User: The target is a DUF982 domain-containing protein from Mesorhizobium, and the site spans helices and neighbouring loops. The binder is an antibody Fv.

Target: MVSLKTAKSGIAFPGDLALLKQVFDRVCVEEGIPVGSEQGERLSVIAMELFSDGEFDEAVLYERLRLYARLQESACPPTISKS

Starting design: VH: QVQLPESGPRLVKPSETLSLTCSVSGESISRAGQNWTWIRQHPGKGLEWIGNIFYRRPPSYSPSLKTRLTISIDTSKNQFYLRLNSATAADTAVYYCARMQMIVDSSGLFIMILDVWGQGTTVTVSS VL: DIVMTQSPLSLPVTPGEPASISCRSSQSLLYSDGNNYLDWYLQKPGQSPQLLIYLASNRASGVPDRFSGSGSGTYFTLKISRVEAEDVGVYYCMQSLQILYTFGQGTKVEIK

The two are predicted to dock like this:
Amino acid sequence: MVSLKTAKSGIAFPGDLALLKQVFDRVCVEEGIPVGSEQGERLSVIAMELFSDGEFDEAVLYERLRLYARLQESACPPTISKS
Amino acid sequence: QVQLPESGPRLVKPSETLSLTCSVSGESISRAGQNWTWIRQHPGKGLEWIGNIFYRRPPSYSPSLKTRLTISIDTSKNQFYLRLNSATAADTAVYYCARMQMIVDSSGLFIMILDVWGQGTTVTVSS
Amino acid sequence: DIVMTQSPLSLPVTPGEPASISCRSSQSLLYSDGNNYLDWYLQKPGQSPQLLIYLASNRASGVPDRFSGSGSGTYFTLKISRVEAEDVGVYYCMQSLQILYTFGQGTKVEIK
């Protein structure tokens, strides 16, 4: 089977988007981050950036996203610029 | 704001190469999360996706055009290109360049959308 | 290729009245994640296309609630509950299920 890494020739297939959502949802549940919250929104942007930069391996995506989620929890809740 | 002007010859003779340039202004073409896209519209018809290129990745092409089609990117000029060999009258169309962007909505759905388009340039293929 | 077929191709409307556009795909757009990969775009005269509806039924940010999308599988509908003069233009459905994203032929909505 073609892996997600080899399937990334310029367009995200629905399987890629679904994988990204599964990883994002899993991290949110595990870290207690509501999806619609400020932390959830920041995390979704990070997930999108990791994926767009070429990180498609599920385990690596999960690990990096979980790390970002925990870093957000340990810091004062910063306000991300909205402009 | 991001703008995508198209440029290139408006009249192409049959069997010659149709070549277009999309100049990206307002952001770097190498920015992550974006696919640079060519779409055309034949007279009296709808939109046809031609292909796209993601920075640092091979292009994706419409299967019906793949044997004649090259899409490329030049990050130093902040431009991407369409080259369609062996043009025929069937290639007469308005050609658009566009940005395909991944976004996420408030419910956590990830989608790809065509959010910025050029004004389009008409290319006529005739003898 | 997934063929997208819109109906009608031309839709004269009276402001204040409802309008409905249908889109049919040659194969199901329902993916195993439960989403239908069908989007609706509007190209107003002299403007770039804009996203109205994504994944069959989700209204894009800033899109008025008079626009709604519905359908599943191979048949989809865009409805405008009360047409306004600014709603004129060409409406396209587009499938994003697989490579070679494909559009419907477009539905030209015009006042009359």
């Amino acid at each position: 089977m073609v892996s997600l890494k080899t399937a990334k020739s310029g367009i995200a297939f629905p399987g890629d988007l679904a994988l990204l959502k599964q990883v994002f949802d899993r991290v949110c549940v595990e870290e207690g981050i509501p999806v619609g919250s400020e932390q959830g929104e920041r995390l979704s942007v990070i997930a999108m950036e990791l994926f767009s930069d070429g990180e498609f391996d599920e385990a690596v995506l999960y690990e990096r996203l979980r790390l970002y989620a925990r870093l957000q929890e340990s810091a004062c809740p910063p306000t991300i610029s909205k402009s | 704001q991001v703008q995508l002007p198209e440029s290139g010859p408006r009249l192409v003779k049959p069997s010659e190469t149709l070549s277009l340039t999309c100049s990206v202004s307002g952001e770097s073409i190498s920015r992550a999360g974006q696919n640079w896209t060519w779409i055309r519209q034949h007279p009296g018809k709808g939109l046809e996706w031609i292909g796209n290129i993601f920075y640092r990745r091979p292009p994706s092409y419409s299967p019906s055009l793949k044997t004649r089609l090259t899409i490329s990117i030049d990050t130093s000029k902040n431009q991407f290109y369409l080259r369609l060999n062996s043009a025929t009258a069937a290639d007469t169309a308005v050609y658009y360049c566009a940005r395909m962007q991944m976004i996420v909505d408030s419910s956590g759905l990830f989608i790809m959308i065509l959010d910025v388009w050029g004004q389009g340039t008409t290319v006529t293929v005739s003898s | 290729d997934i063929v997208m077929t819109q109906s009608p191709l031309s839709l004269p409307v009276t402001p204040g009245e409802p309008a409905s556009i249908s889109c049919r795909s040659s194969q199901s757009l329902l993916y195993s994640d439960g989403n239908n990969y069908l989007d609706w775009y509007l190209q107003k005269p002299g403007q770039s296309p804009q996203l109205l509806i994504y994944l069959a039924s989700n209204r894009a940010s800033g899109v008025p609630d008079r626009f709604s999308g519905s359908g599943s599988g191979t048949y989809f509908t865009l409805k405008i509950s009360r047409v306004e003069a600014e709603d004129v233009g060409v409406y396209y459905c587009m499938q994003s299920l697989q490579i070679l994203y494909t559009f419907g032929q477009g539905t030209k909505v015009e006042i009359k």

How should I read the comparisons?

Expert: Every structure and binding outcome here is computed, not measured. H: and L: mark the antibody's heavy and light chains, target residues have no prefix, and numbering is sequential along each chain. Each variant is made from and compared with the working design, the best so far.

User: H:S60 grazes S9, G10 and I11, L:D33 rests on A18, and L:Y101 contacts I11 and hydrogen-bonds to A12's backbone. What does H:S60A/L:D33L/L:Y101I do?

Expert: It comes out far behind in the prediction. No reliable pose emerges, so contacts cannot explain why.

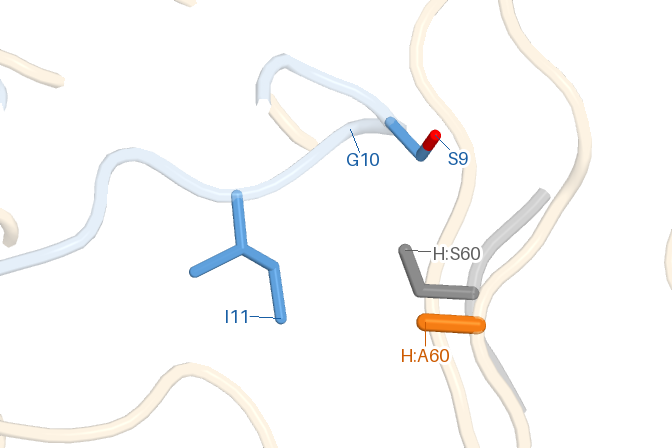
H:S60A is overlaid on the earlier pose near S9, G10 and I11, with the old side chain gray, the new orange and target residues blue. Here and below, any dashes link polar atoms that lie close in one sampled model; the text counts only contacts that most of the models share.

User: And H:F110L/L:D33Y/L:L97F? H:F110, in CDR-H3, lies against helical residues L20, K21, F24, S44 and M48; L:D33 meets A18, and L:L97 brushes P14.

Expert: This is expected to hurt greatly, and the complex is uncertain. Leucine may fill the ring's space poorly, though no mutation is isolated.

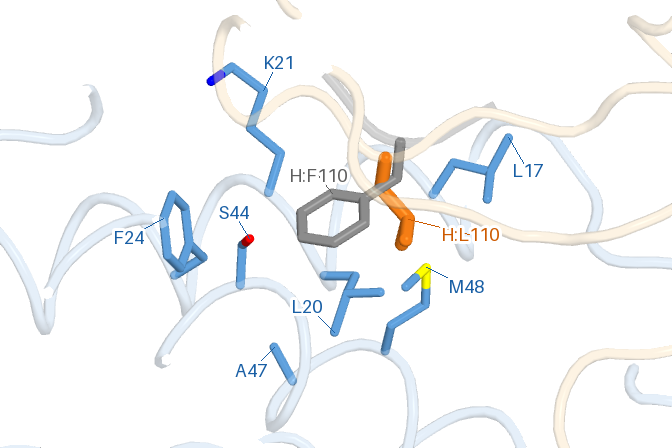
H:F110L is overlaid on the earlier pose beside L20, F24 and M48.

User: H:N35H/H:P58Y/H:F110W changes that same phenylalanine, plus H:N35, which skims G10 and I11, and H:P58, which skims S9 and G10. What happens?

Expert: The prediction puts it far behind, with no dependable placement. Tryptophan might be too bulky, but either companion could be responsible.

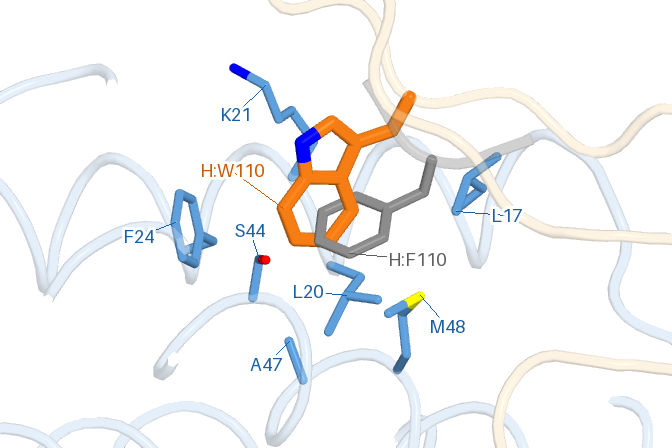
H:F110W is shown with L20, K21, F24 and M48.

User: What about H:F54Q/H:F110G/L:Y101F? H:F54 touches G10 and S52, H:F110 the helices, and L:Y101 both I11 and A12.

Expert: It is expected to hurt badly, leaving the pose unresolved. Glycine has no side chain, so lost hydrophobic packing plausibly contributes.

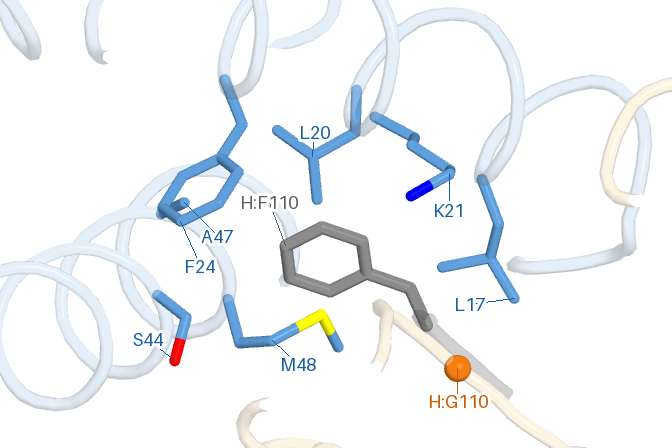
H:F110G appears alongside L20, F24 and M48.

User: How does H:P58E fare alone, replacing the CDR-H2 proline at the edge of S9 and G10?

Expert: It comes out ahead in the prediction and becomes the working design. Glutamate only grazes K8 and S9, while L:Y101 loses its packing against I11. A negative charge near K8 or a freer backbone may help, but no salt bridge appears.

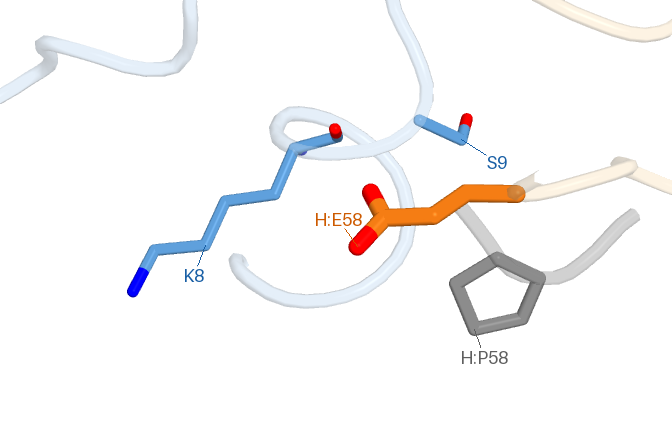
H:P58E is shown near K8 and S9.

User: What follows from H:L109Q/L:L97F/L:Y101F? The existing contacts are faint: H:L109 with K21, L:L97 with P14, and L:Y101 with I11 and A12.

Expert: This is expected to help, and all three mutations carry forward. L:F101 nestles against I11 and F13, while the other two remain peripheral. L:Y31 loses its hydrogen bond to G15's backbone, and L:I99 its packing on I11. Dropping the hydroxyl may suit this nonpolar patch, though the credit cannot be assigned, and L:Y101F does not rescue the earlier variant containing H:F110G.

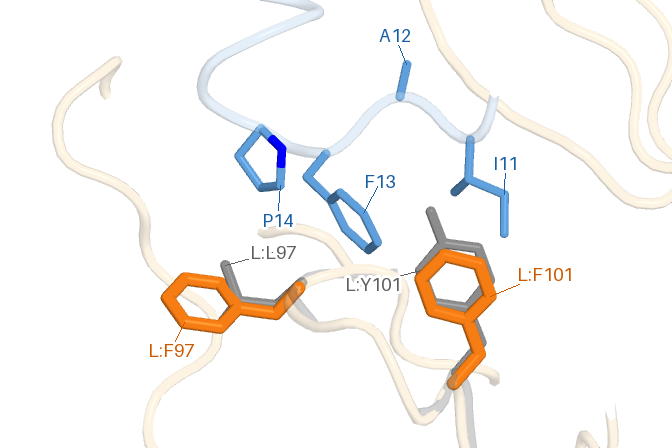
L:Y101F and L:L97F appear with I11, A12, F13 and P14.

User: Consider H:F54Y/H:F110D/L:Y37W. H:F54 meets S52, H:F110's helical patch now includes A47, and L:Y37 leans on P14.

Expert: The variant falls far behind in the prediction and lacks a trustworthy pose. Burying aspartate's charge among largely nonpolar residues is a likely cost.

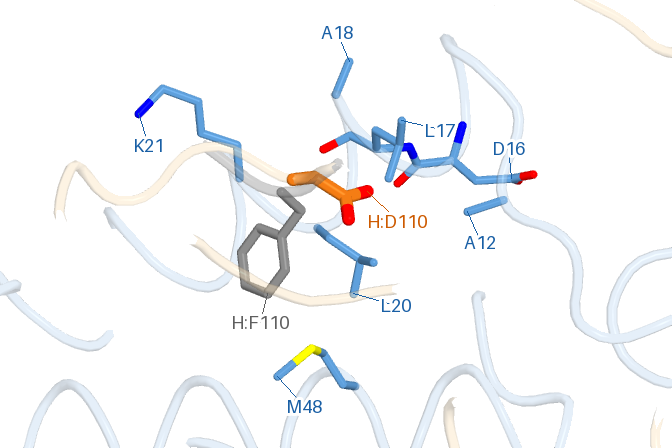
H:F110D is overlaid on the earlier pose near L17, L20, K21 and M48.

User: H:V104, in CDR-H3, sits against S44. What does H:V104L do?

Expert: It is expected to hurt. Leucine keeps S44 and reaches F24, and neighbours gain packing on L17 and K21. However, H:F110 loses A47, and the backbone hydrogen bond to K21 shifts from H:S107 to H:G108. The extra bulk may displace a loop that already fits.

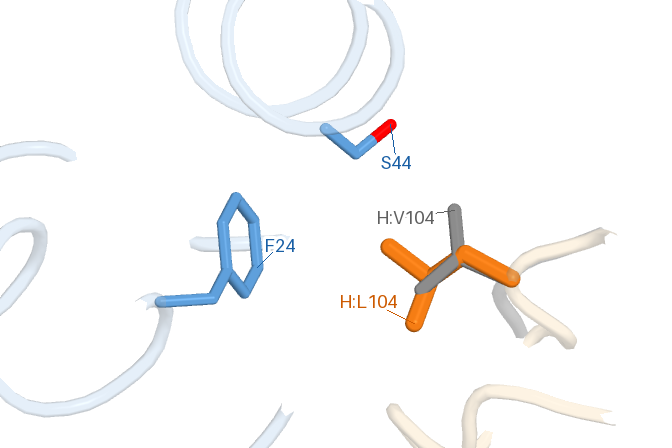
H:V104L is drawn with F24 and S44.

User: And H:R57E/H:S60L/H:S107Y? H:R57 hydrogen-bonds to the backbones of K8 and S52, H:S60 brushes S9, and H:S107's backbone bonds to K21.

Expert: That comes out behind in the prediction. H:E57 contacts K8, H:L60 and H:F54 contact S9, and H:Y107 adds V35 while keeping the K21 bond. The added packing may not repay the loss of arginine's hydrogen bonds.

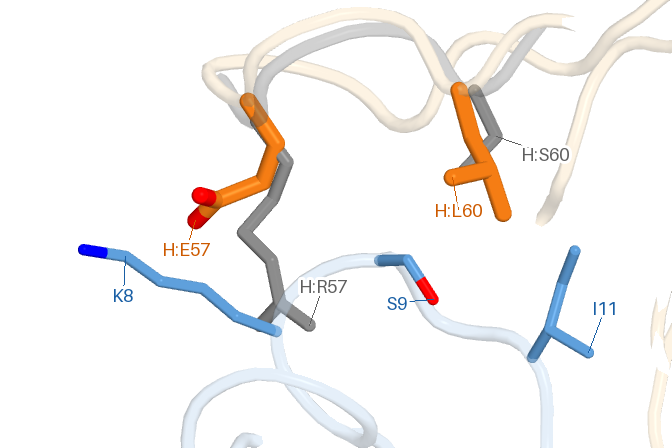
H:R57E and H:S60L appear near K8, S9 and I11, with the old binder overlaid on the new pose.

User: H:G33's backbone hydrogen-bonds to S52, L:Y31 covers P14 and G15, and L:Q98 just reaches F13. How does H:G33D/L:Y31M/L:Q98L compare?

Expert: It is expected to hurt severely. The placement is too uncertain to reveal a cause.

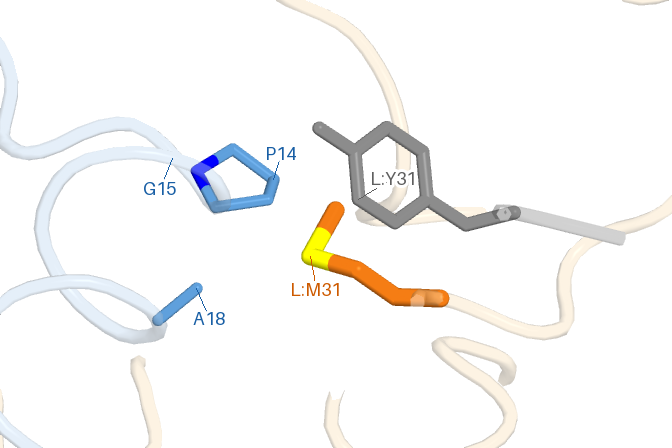
L:Y31M is shown beside P14, G15 and A18.

User: What of H:V104L/H:S106K/H:F110Q? H:V104 meets S44, H:S106 grazes V35, and H:F110 occupies its helical patch.

Expert: It lands far behind in the prediction, without a credible pose. H:V104L alone costs less, suggesting further harm from losing the ring, adding lysine, or both.

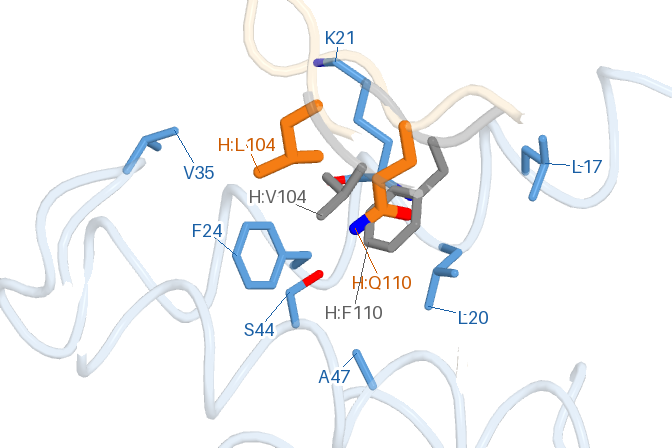
H:F110Q and H:V104L appear with L20, K21, F24 and S44.

User: What does H:G33D do by itself, at the CDR-H1 glycine bonded to S52?

Expert: It is expected to hurt, though less than the triple containing it. Aspartate merely skims S52, and the hydrogen bond disappears. H:A32 picks up S52, but H:F54 loses it, H:M112 loses A12, and H:N35 loses its bond to G10's backbone. A side chain here probably obstructs close approach.

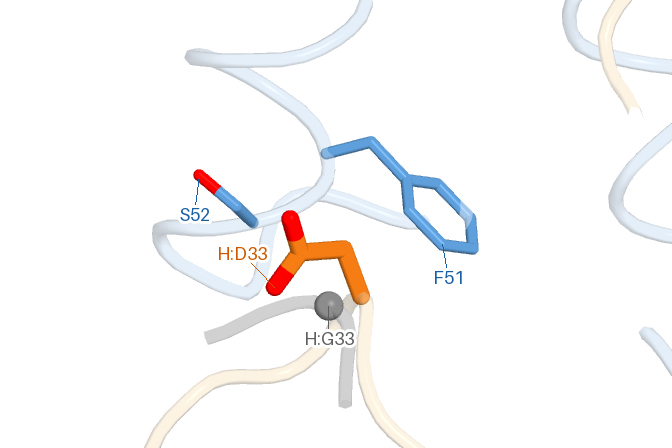
H:G33D appears near F51 and S52, with the old binder overlaid on the new pose.

User: H:G33N/H:M102Y/H:M112L changes that glycine and two CDR-H3 methionines: H:M102 against L20, M48 and F51, and H:M112 against A12. What results?

Expert: The prediction places it far behind. H:N33 lacks the S52 bond, H:Y102 trades L20 for L17, and H:L112 makes only glancing contacts. H:S107 also loses its K21 bond, despite new packing elsewhere on G10 and I11. Flexible methionines may fit this surface better, and losing glycine may again matter.

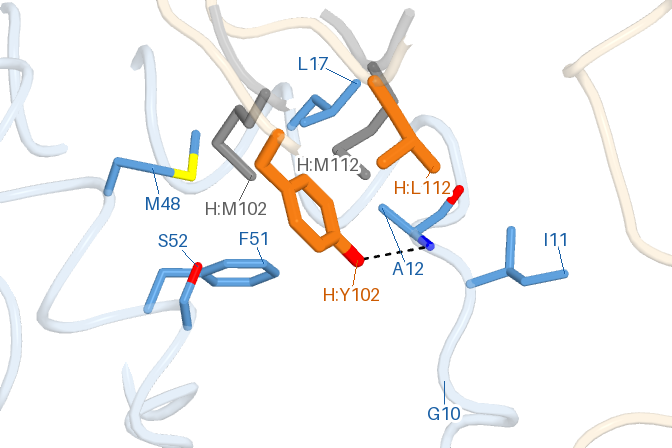
H:M102Y and H:M112L are drawn with A12, L17, M48 and F51.

User: How about L:Y31V/L:I99V/L:F101Y? L:Y31 covers P14 and G15, L:I99 touches F13, and L:F101 touches I11 and F13.

Expert: This is expected to hurt considerably. L:V99 retains F13, but L:V31 keeps only P14, L:Y101 scarcely reaches A12, and H:M102 loses L20. That fits a preference for a broad ring at L:31 and a nonpolar one at L:101, without separating their effects.

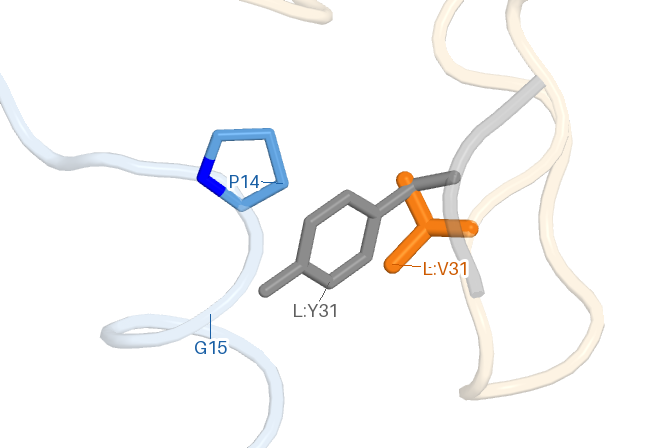
L:Y31V is shown with P14 and G15.

User: Take H:V104S/H:G108D/H:M112K. H:V104 contacts S44, H:G108 skirts K21, F24 and V35, and H:M112 contacts A12.

Expert: It comes out far behind in the prediction. Yet H:S104 hydrogen-bonds to S44 and meets M48, H:D108 engages K21 and F24, and H:K112 lies on I11 and A12. Other contacts form too, although H:F110 loses A47. Stripping water from charges beside nonpolar residues may outweigh the gains.

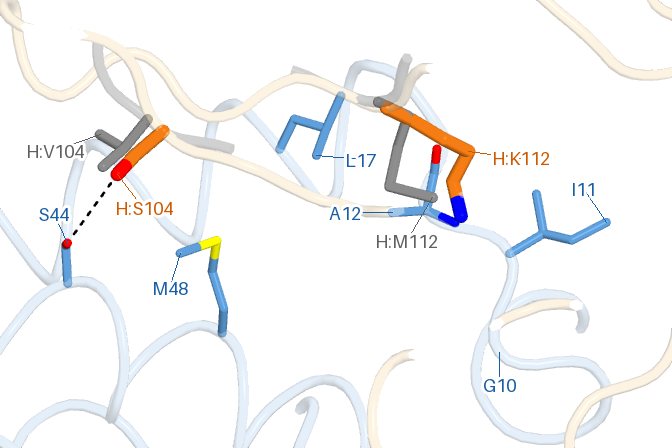
H:M112K and H:V104S appear with I11, A12, S44 and M48.

User: And H:R57Y/L:S96D/L:I99L? H:R57 bonds to the K8 and S52 backbones, L:S96 brushes P14, and L:I99 rests on F13.

Expert: This variant is expected to help and becomes the working design. H:Y57 lies along K8, S9 and G10 and hydrogen-bonds to the backbones of S52 and G54, while H:R56 gains a salt bridge with D53. The light-chain contacts are unchanged. Tyrosine's mix of packing and hydrogen bonding is a plausible explanation, but no variant isolates it.

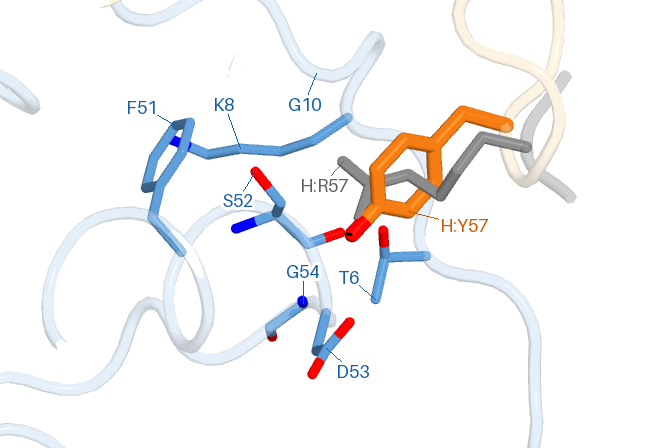
H:R57Y is drawn with K8, G10, S52, D53 and G54.

User: H:S106 lightly touches V35. What does H:S106N do?

Expert: It comes out about level in the prediction, so the working design keeps serine. Asparagine also just grazes V35, probably too lightly to matter.

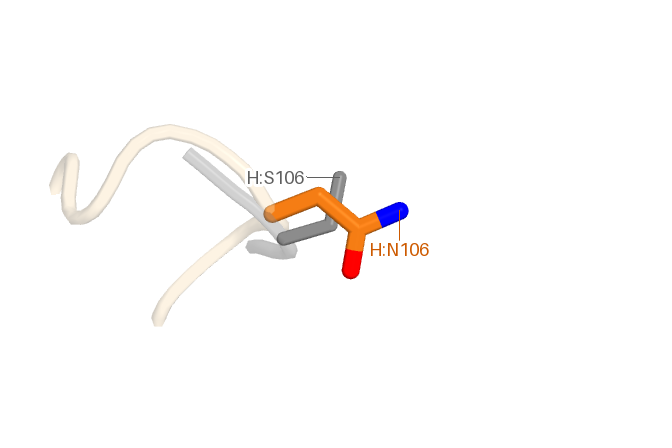
H:S106N is shown with no target residue close enough to draw.

User: Which design is best overall?

Expert: The one carrying H:R57Y/H:P58E/H:L109Q/L:S96D/L:L97F/L:I99L/L:Y101F. It comes out far ahead of the start in the prediction, with a confidently modelled interface.

Final design: VH: QVQLPESGPRLVKPSETLSLTCSVSGESISRAGQNWTWIRQHPGKGLEWIGNIFYRYEPSYSPSLKTRLTISIDTSKNQFYLRLNSATAADTAVYYCARMQMIVDSSGQFIMILDVWGQGTTVTVSS VL: DIVMTQSPLSLPVTPGEPASISCRSSQSLLYSDGNNYLDWYLQKPGQSPQLLIYLASNRASGVPDRFSGSGSGTYFTLKISRVEAEDVGVYYCMQDFQLLFTFGQGTKVEIK

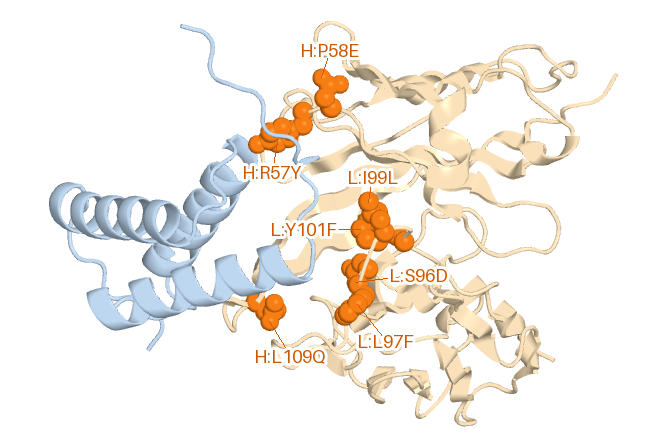
The final complex shows the target in pale blue and the binder in pale orange, with side chains that differ from the start as orange spheres.

User: What does this target want from a binder?

Expert: The predictions favor a hydrophobic CDR-H3 against the helices: H:F110 across L20, K21, F24, S44, A47 and M48, H:M102 on L20, M48 and F51, and compact H:V104 on S44. Along I11 to G15, they favor nonpolar H:M112, L:L99 and L:F101, with the rings of L:Y31 and L:Y37 over P14. Around S52 and the K8 loop, they favor glycine at H:33, tyrosine at H:57 and glutamate at H:58, with H:R56 pairing with D53.

They argue against enlarging H:G33 or H:V104 and, less certainly, against charges beside the nonpolar patches. Every variant replacing H:F110 falls far behind, although each carries other mutations. Added contacts alone are not expected to improve binding; shape and polarity must suit the surface too.